Client: An arginine on a strand of my target meets a glutamate, a leucine and a histidine of a 74-residue minibinder. The target is bacterial large ribosomal subunit protein uL24.

Target sequence: MLGFSLNVKKNDQVAVITGKDKGKQGKVLRILRAKGKVIIEGVNQKKKHSRPTGKNPQGGIIEIDAPIHISNVMVICPNCSKLTRIGKKFLGNGKKVRICKKCQEVIEK

Starting binder: DRAERLGRRGGIPYKHIPLLRELVDLGFDEAELAVFIRVARRNPHSSPMEVMELFDDALIRHHEREQLRRRRQQ

Predicted starting complex, target first:
């Protein structure tokens, strides 16, 4: 596990493949390394009581994106738009980049 | 190495630099990295795993604050 890297990065487009949010898609906003979870925009929303403040004097109940386990998502390839597993490829300068296993294109940085 | 520079400036223990490097590689932004640095600096005797757990908790709170801020701007 400690040598196991997460293949999902912040700002990846992902789809939920199981659980109560199955079929939803969104951008990864946060990655929780110790918990093995991610926070995805618009997914697993929970209600929270918001305290009144000077900038939000009304307060009230808001929805927040709560963490979801990484095993419940797959990356949507930005090049071919398909759900995919992520491979790794070494560039000539020693850098490792992610590749889409379906279209073999590099998935950015 | 950016992680080493950030860690030295933040005054975190050397044993926490490898995790900071992982966070940089995963695309964490400056605000998130600052959260990590604060947690690591405040917990110099904690193991890397303990700091990672504390960072996850701090990051959840950070995300909630950011979602509230975005609602105010809408």
């Amino acid at each position: 596990m400690l040598g196991f890297s997460l293949n999902v990065k912040k700002n990846d487009q992902v789809a939920v493949i199981t659980g109560k949010d199955k079929g939803k898609q969104g951008k990864v906003l946060r990655i929780l390394r110790a918990k093995g979870k991610v926070i995805i925009e618009g997914v697993n929303q929970k209600k929270k009581h918001s305290r009144p403040t000077g900038k939000n004097p009304q307060g009230g109940i808001i929805e927040i994106d709560a963490p979801i386990h990484i095993s419940n998502v797959m990356v949507i390839c930005p090049n071919c738009s398909k759900l995919t597993r992520i491979g790794k490829k070494f560039l000539g300068n020693g850098k490792k980049v992610r590749i889409c296993k379906k279209c073999q294109e590099v998935i950015e940085k | 190495d950016r992680a080493e520079r950030l860690g030295r400036r933040g005054g975190i223990p050397y044993k926490h630099i490898p995790l900071l490097r992982e966070l940089v590689d995963l695309g964490f932004d400056e605000a998130e990295l600052a959260v990590f640095i604060r947690v690591a600096r405040r917990n110099p005797h904690s193991s890397p795993m303990e700091v990672m757990e504390l960072f996850d908790d701090a990051l959840i709170r950070h995300h909630e604050r950011e979602q509230l801020r975005r609602r105010r701007q809408q």

How does the binder mutant D56S/R72M compare with the start?

Consultant: It is a far poorer predicted binder. All structures and binding changes here come from computational prediction, not measurement. In the start, D56 on helix 4 hydrogen-bonds to the backbone of target loop residues R33, A34 and K35, while binder R72 rests against target K55 and N56. The mutant has no reliable bound arrangement. Serine may be unable to replace the carboxylate's grip, though either mutation could be responsible.

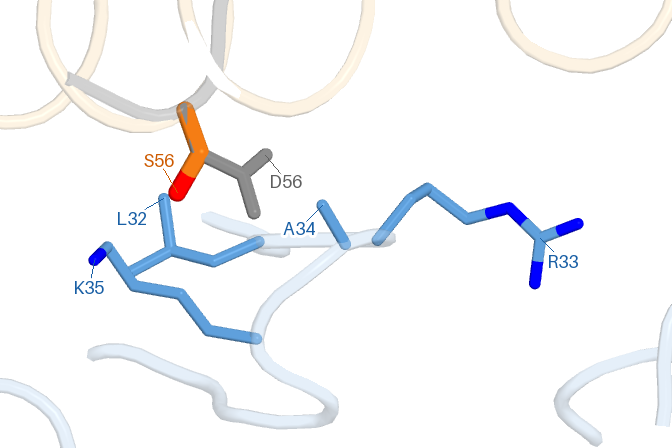
D56S is overlaid on the starting pose, with the old side chain gray, the new one orange, and target L32, R33, A34 and K35 blue. In every panel, a dashed line is a polar contact in that particular model; some don't hold up in repeat predictions, and the text doesn't count them.

Client: What about D56W/Q67W?

Consultant: Predicted binding is greatly reduced, and the binder cannot be placed with confidence. Tryptophan cannot accept hydrogen bonds as D56 does, and it also displaces Q67, which bonds to target D65 from farther along helix 4. Lost bonds or added bulk could explain this. The start remains the current lead.

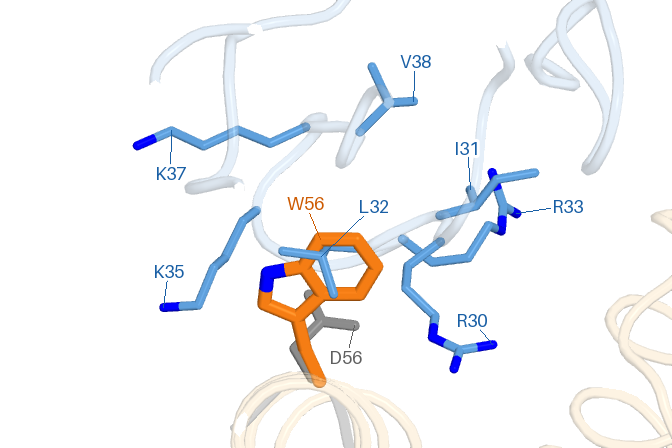
D56W is overlaid on the starting pose near target L32, R33 and K35.

Client: And Q67M/L68I?

Consultant: This is a better predicted binder and becomes the current lead. M67 gives up glutamine's hydrogen bonds to target D65 but still lies against target I64. I68 touches target I62 as leucine does, and binder M49 gains contact with target L2. Nonpolar side chains plausibly suit these strand isoleucines, but neither mutation can take the credit alone.

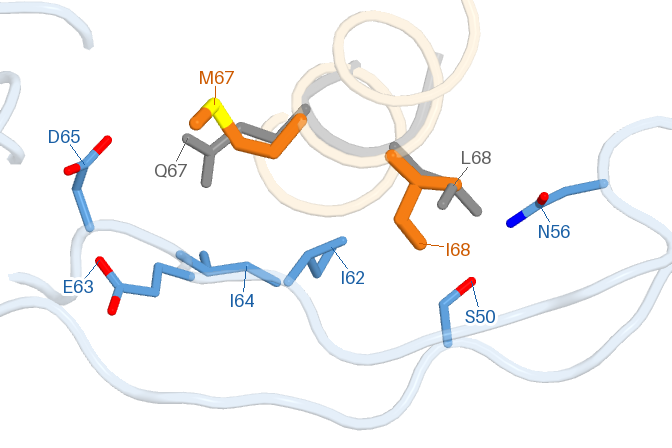
Q67M/L68I is shown with target I62, I64 and D65.

Client: What does H62Q do to that lead?

Consultant: Predicted binding is essentially unchanged. Either side chain at this helix 4 position only grazes target R30. Some contacts shift elsewhere, with binder H63 trading its hydrogen bond from target R30 to D65, but the mutation is not kept.

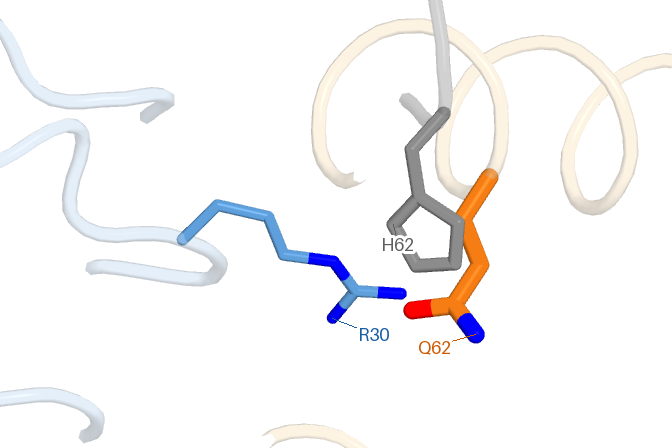
H62Q is shown beside target R30.

Client: How does L59R/E64R fare?

Consultant: It is a much poorer predicted binder, with no dependable pose. On the lead's helix 4, L59 nestles against target R30 and L32, while E64 forms a salt bridge with target K48 and touches target I64. Both new arginines would face positive residues, so repulsion is a likely cause, although their effects cannot be separated.

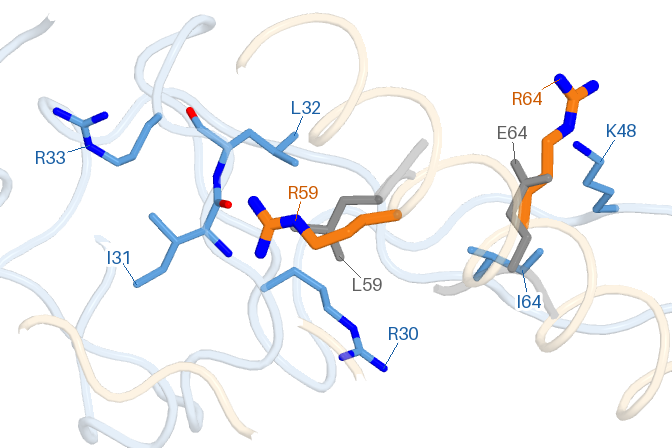
L59R/E64R is overlaid on the lead's pose near target R30, L32, K48 and I64.

Client: What happens with R70K?

Consultant: Predicted binding stays about level, so the lead stands. The swap preserves the positive charge at a helix 4 position where neither residue makes a lasting target contact.

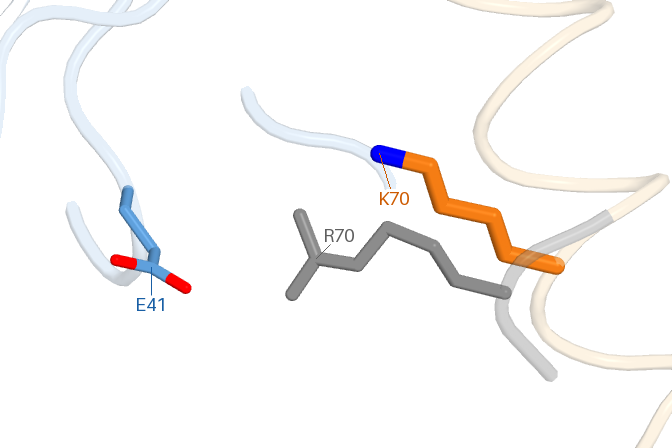
R70K is shown with target E41.

Client: And E53I?

Consultant: It makes no real difference to predicted binding. Glutamate and isoleucine both sit against target A34 from helix 4, suggesting that this contact with a small methyl group needs no charge.

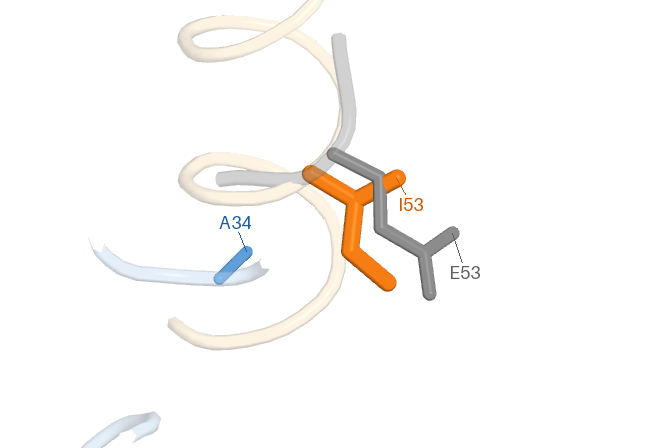
E53I is shown next to target A34.

Client: What about E53Q at the same position?

Consultant: Again, predicted binding is about the same. Glutamine keeps the contact with target A34, so acidic, neutral polar and nonpolar side chains all appear acceptable here. The lead retains E53.

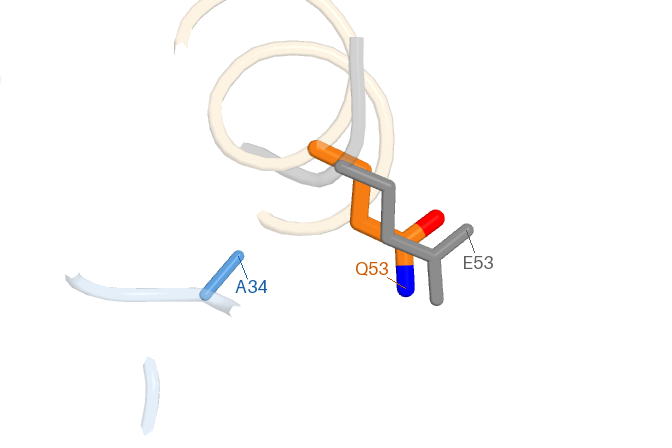
E53Q is shown next to target A34.

Client: How does D29Y/E53I compare?

Consultant: It is a comparable predicted binder and is not carried forward. In the lead, loop residue D29 makes salt bridges with target K10 and R30. Tyrosine instead leans on that lysine, while I53 now only brushes target A34. Binder F28 also loses contact with target I31. The D29 bridges seem replaceable, at least in this combination.

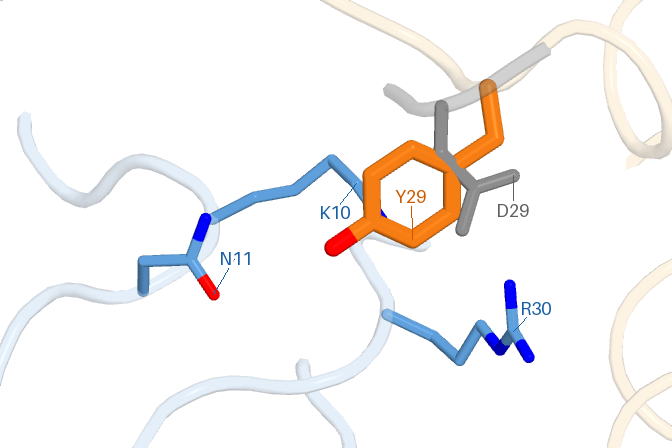
D29Y is shown with target K10, N11 and R30.

Client: What does E32R do?

Consultant: Predicted binding is sharply reduced, and no convincing complex forms in the model. E32 on helix 3 lies against target K10 and R30 and makes salt bridges with both. Arginine removes that pairing and would put a positive charge beside them, which probably explains the damage from this single mutation.

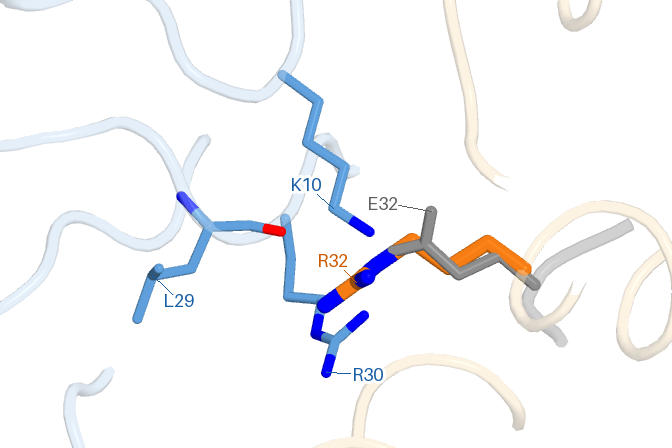
E32R is overlaid on the lead's pose near target K10, L29 and R30.

Client: And R71Y?

Consultant: Predicted binding is improved, making Q67M/L68I/R71Y the current lead. Near the end of helix 4, arginine contacts only target I62. Tyrosine keeps that contact, reaches target S50 and G59, and hydrogen-bonds to the glycine's backbone. Binder H63 also gains a bond to target D65. A flat ring tipped with a hydroxyl seems well suited to a patch that mixes nonpolar surface with accessible backbone.

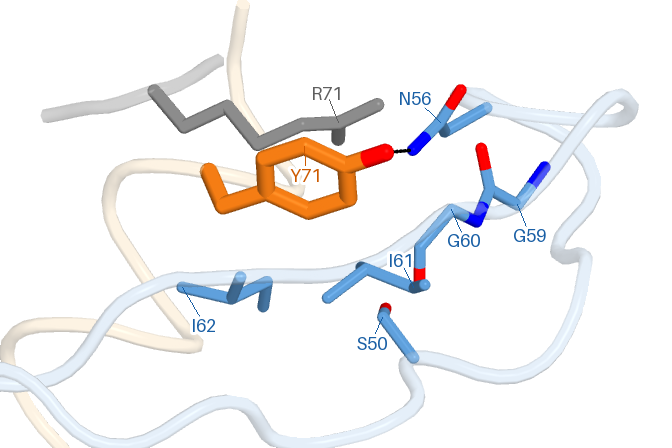
R71Y is shown with target S50, G59 and I62.

Client: What comes of D25Q/M52Y?

Consultant: Predicted binding barely moves, so neither mutation is kept. On helix 4, M52 touches target R33, whereas tyrosine also hydrogen-bonds to it and spreads over target L2, G3 and A34. On helix 2, Q25 loses the backbone hydrogen bond that D25 makes with target K9. Gains and losses may cancel, including those elsewhere, such as binder H63 releasing its bond to target R30.

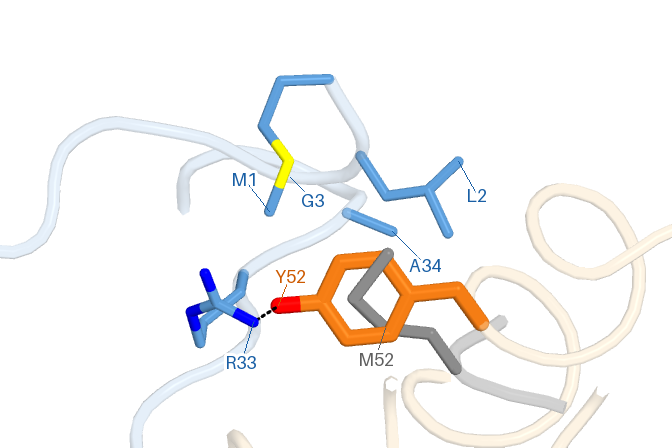
M52Y is shown with target L2, G3, R33 and A34.

Client: How about D57N?

Consultant: It is neither a better nor a poorer predicted binder. The salt bridge from helix 4 to target K35 becomes a hydrogen bond, so a neutral partner appears sufficient for this lysine. The lead keeps D57.

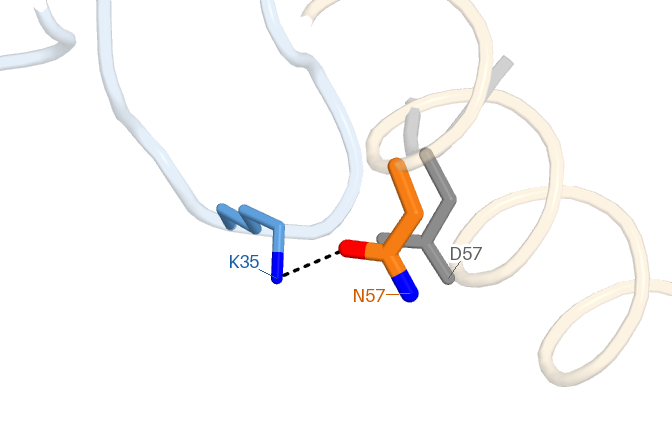
D57N is shown beside target K35.

Client: And E32Y/I60T?

Consultant: This is a far poorer predicted binder. Y32 touches and hydrogen-bonds to target R30, but the salt bridges to target K10 and R30 are gone. On helix 4, I60 covers target L32, K35 and P67, while the smaller, more polar threonine reaches only the proline. Binder H63 also loses its bond to target R30. Lost charge pairing and thinner packing may both contribute.

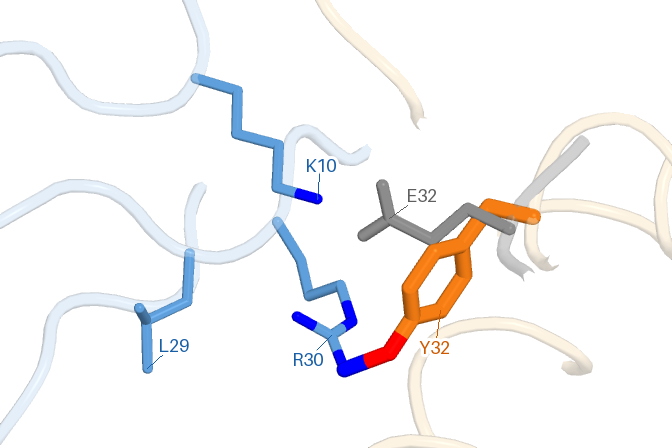
E32Y is shown with target K10, L29 and R30.

Client: What is the result for D25N/E32K?

Consultant: Predicted binding is much reduced. K32 brings a positive charge close to target K10 and R30, where glutamate forms salt bridges, and N25 retains only a glancing contact with target K9. The resemblance to E32R points to charge reversal as the likely cause, though D25N may play a part.

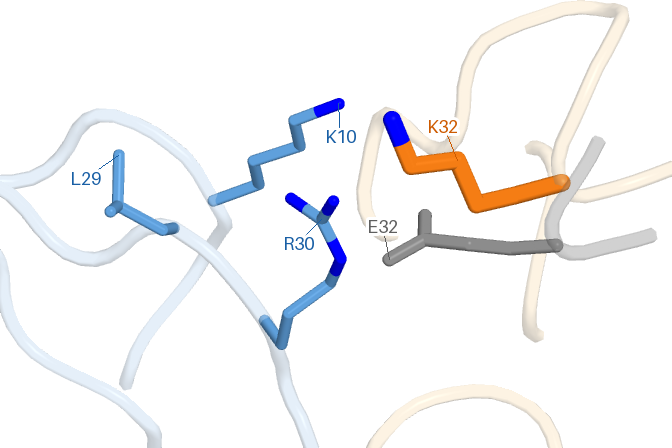
E32K is shown with target K10, L29 and R30.

Client: What does L19A do?

Consultant: It leaves predicted binding roughly unchanged, and the lead stays. L19 on helix 2 touches target M1, while alanine has no consistent partner. That contact with the end of the target chain seems to add little.

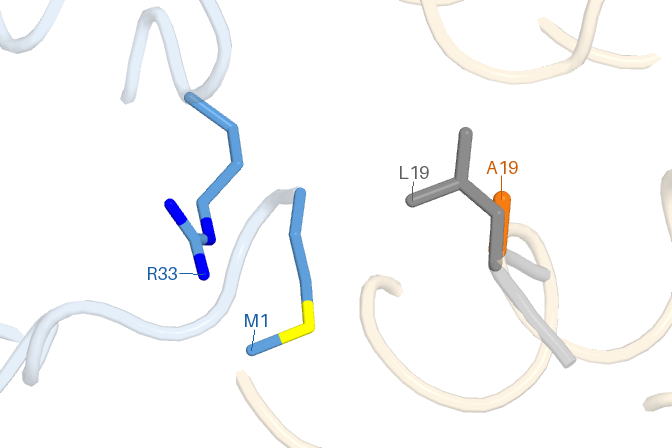
L19A is shown with target M1 and R33.

Client: How does E32W/H63Y fare?

Consultant: Predicted binding is about equal to the lead's, so neither mutation is adopted. W32 has no persistent target contact, forfeiting glutamate's salt bridges. On helix 4, Y63 keeps histidine's packing against target L29, R30 and I39 and its bond to target D65. It loses the bond to target R30 but adds packing against target I64 and D65. The larger ring may compensate, although H63Y is never seen alone. Glutamate at binder position 32 is evidently dispensable in this setting.

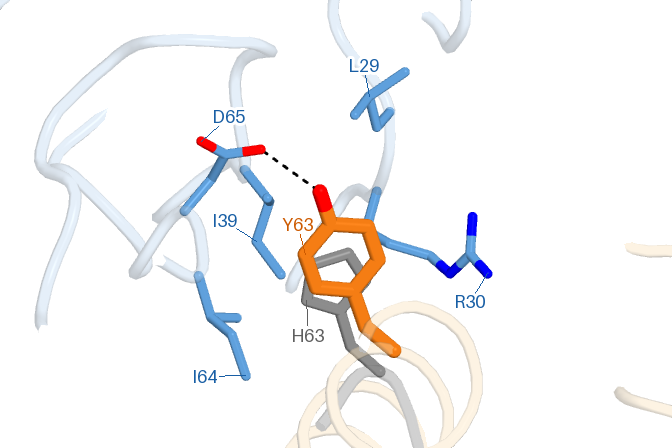
H63Y is shown with target L29, R30, I39, I64 and D65.

Client: And F55A?

Consultant: This mutant is a better predicted binder and becomes the current lead. Neither phenylalanine nor alanine at this helix 4 position touches the target consistently, so direct contacts do not explain it. On helix 2, however, E22 and L23 gain packing against target R33, and binder L26 against target L6. Removing the bulky ring may let that helix settle differently.

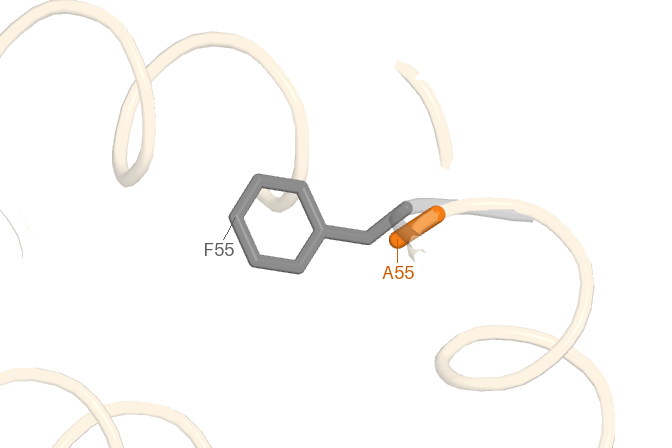
F55A is shown with no target residue near enough to draw.

Client: Which design is best overall?

Consultant: F55A/Q67M/L68I/R71Y, which is a far better predicted binder than the start and has a confidently modelled interface.

Its sequence is: DRAERLGRRGGIPYKHIPLLRELVDLGFDEAELAVFIRVARRNPHSSPMEVMELADDALIRHHEREMIRRYRQQ

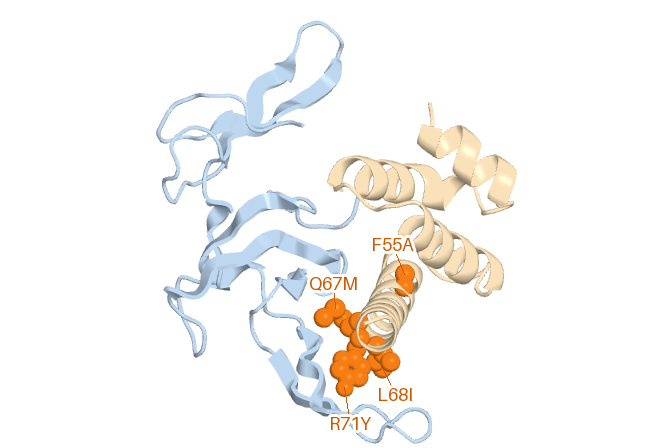
The final complex shows the target pale blue, the binder pale orange, and the side chains that differ from the start as orange spheres.

Client: So what does this target want from a binder?

Consultant: The predictions favor a long helix that pairs polar anchors with nonpolar packing. On helix 4, that means aspartate at 56 for the backbone of target R33 to K35, nonpolar residues at 59 and 60 against target L32, a hydrogen-bonding ring at 63, and glutamate at 64 for target K48. Farther along, they favor methionine at 67 and isoleucine at 68 against target I64 and I62. These preferences rest on contacts and paired mutations. Single mutations support alanine at 55 and tyrosine at 71, which still covers target S50 and I62 in the final design, though without its bond to target G59.

On helix 3, the predictions favor keeping glutamate at 32 opposite target K10 and R30, and strongly disfavor a positive residue there. They also caution against replacing D56, shrinking I60, or placing arginines at 59 and 64. Binder positions 19, 53, 57, 62 and 70 tolerate the substitutions considered, with little change in predicted binding.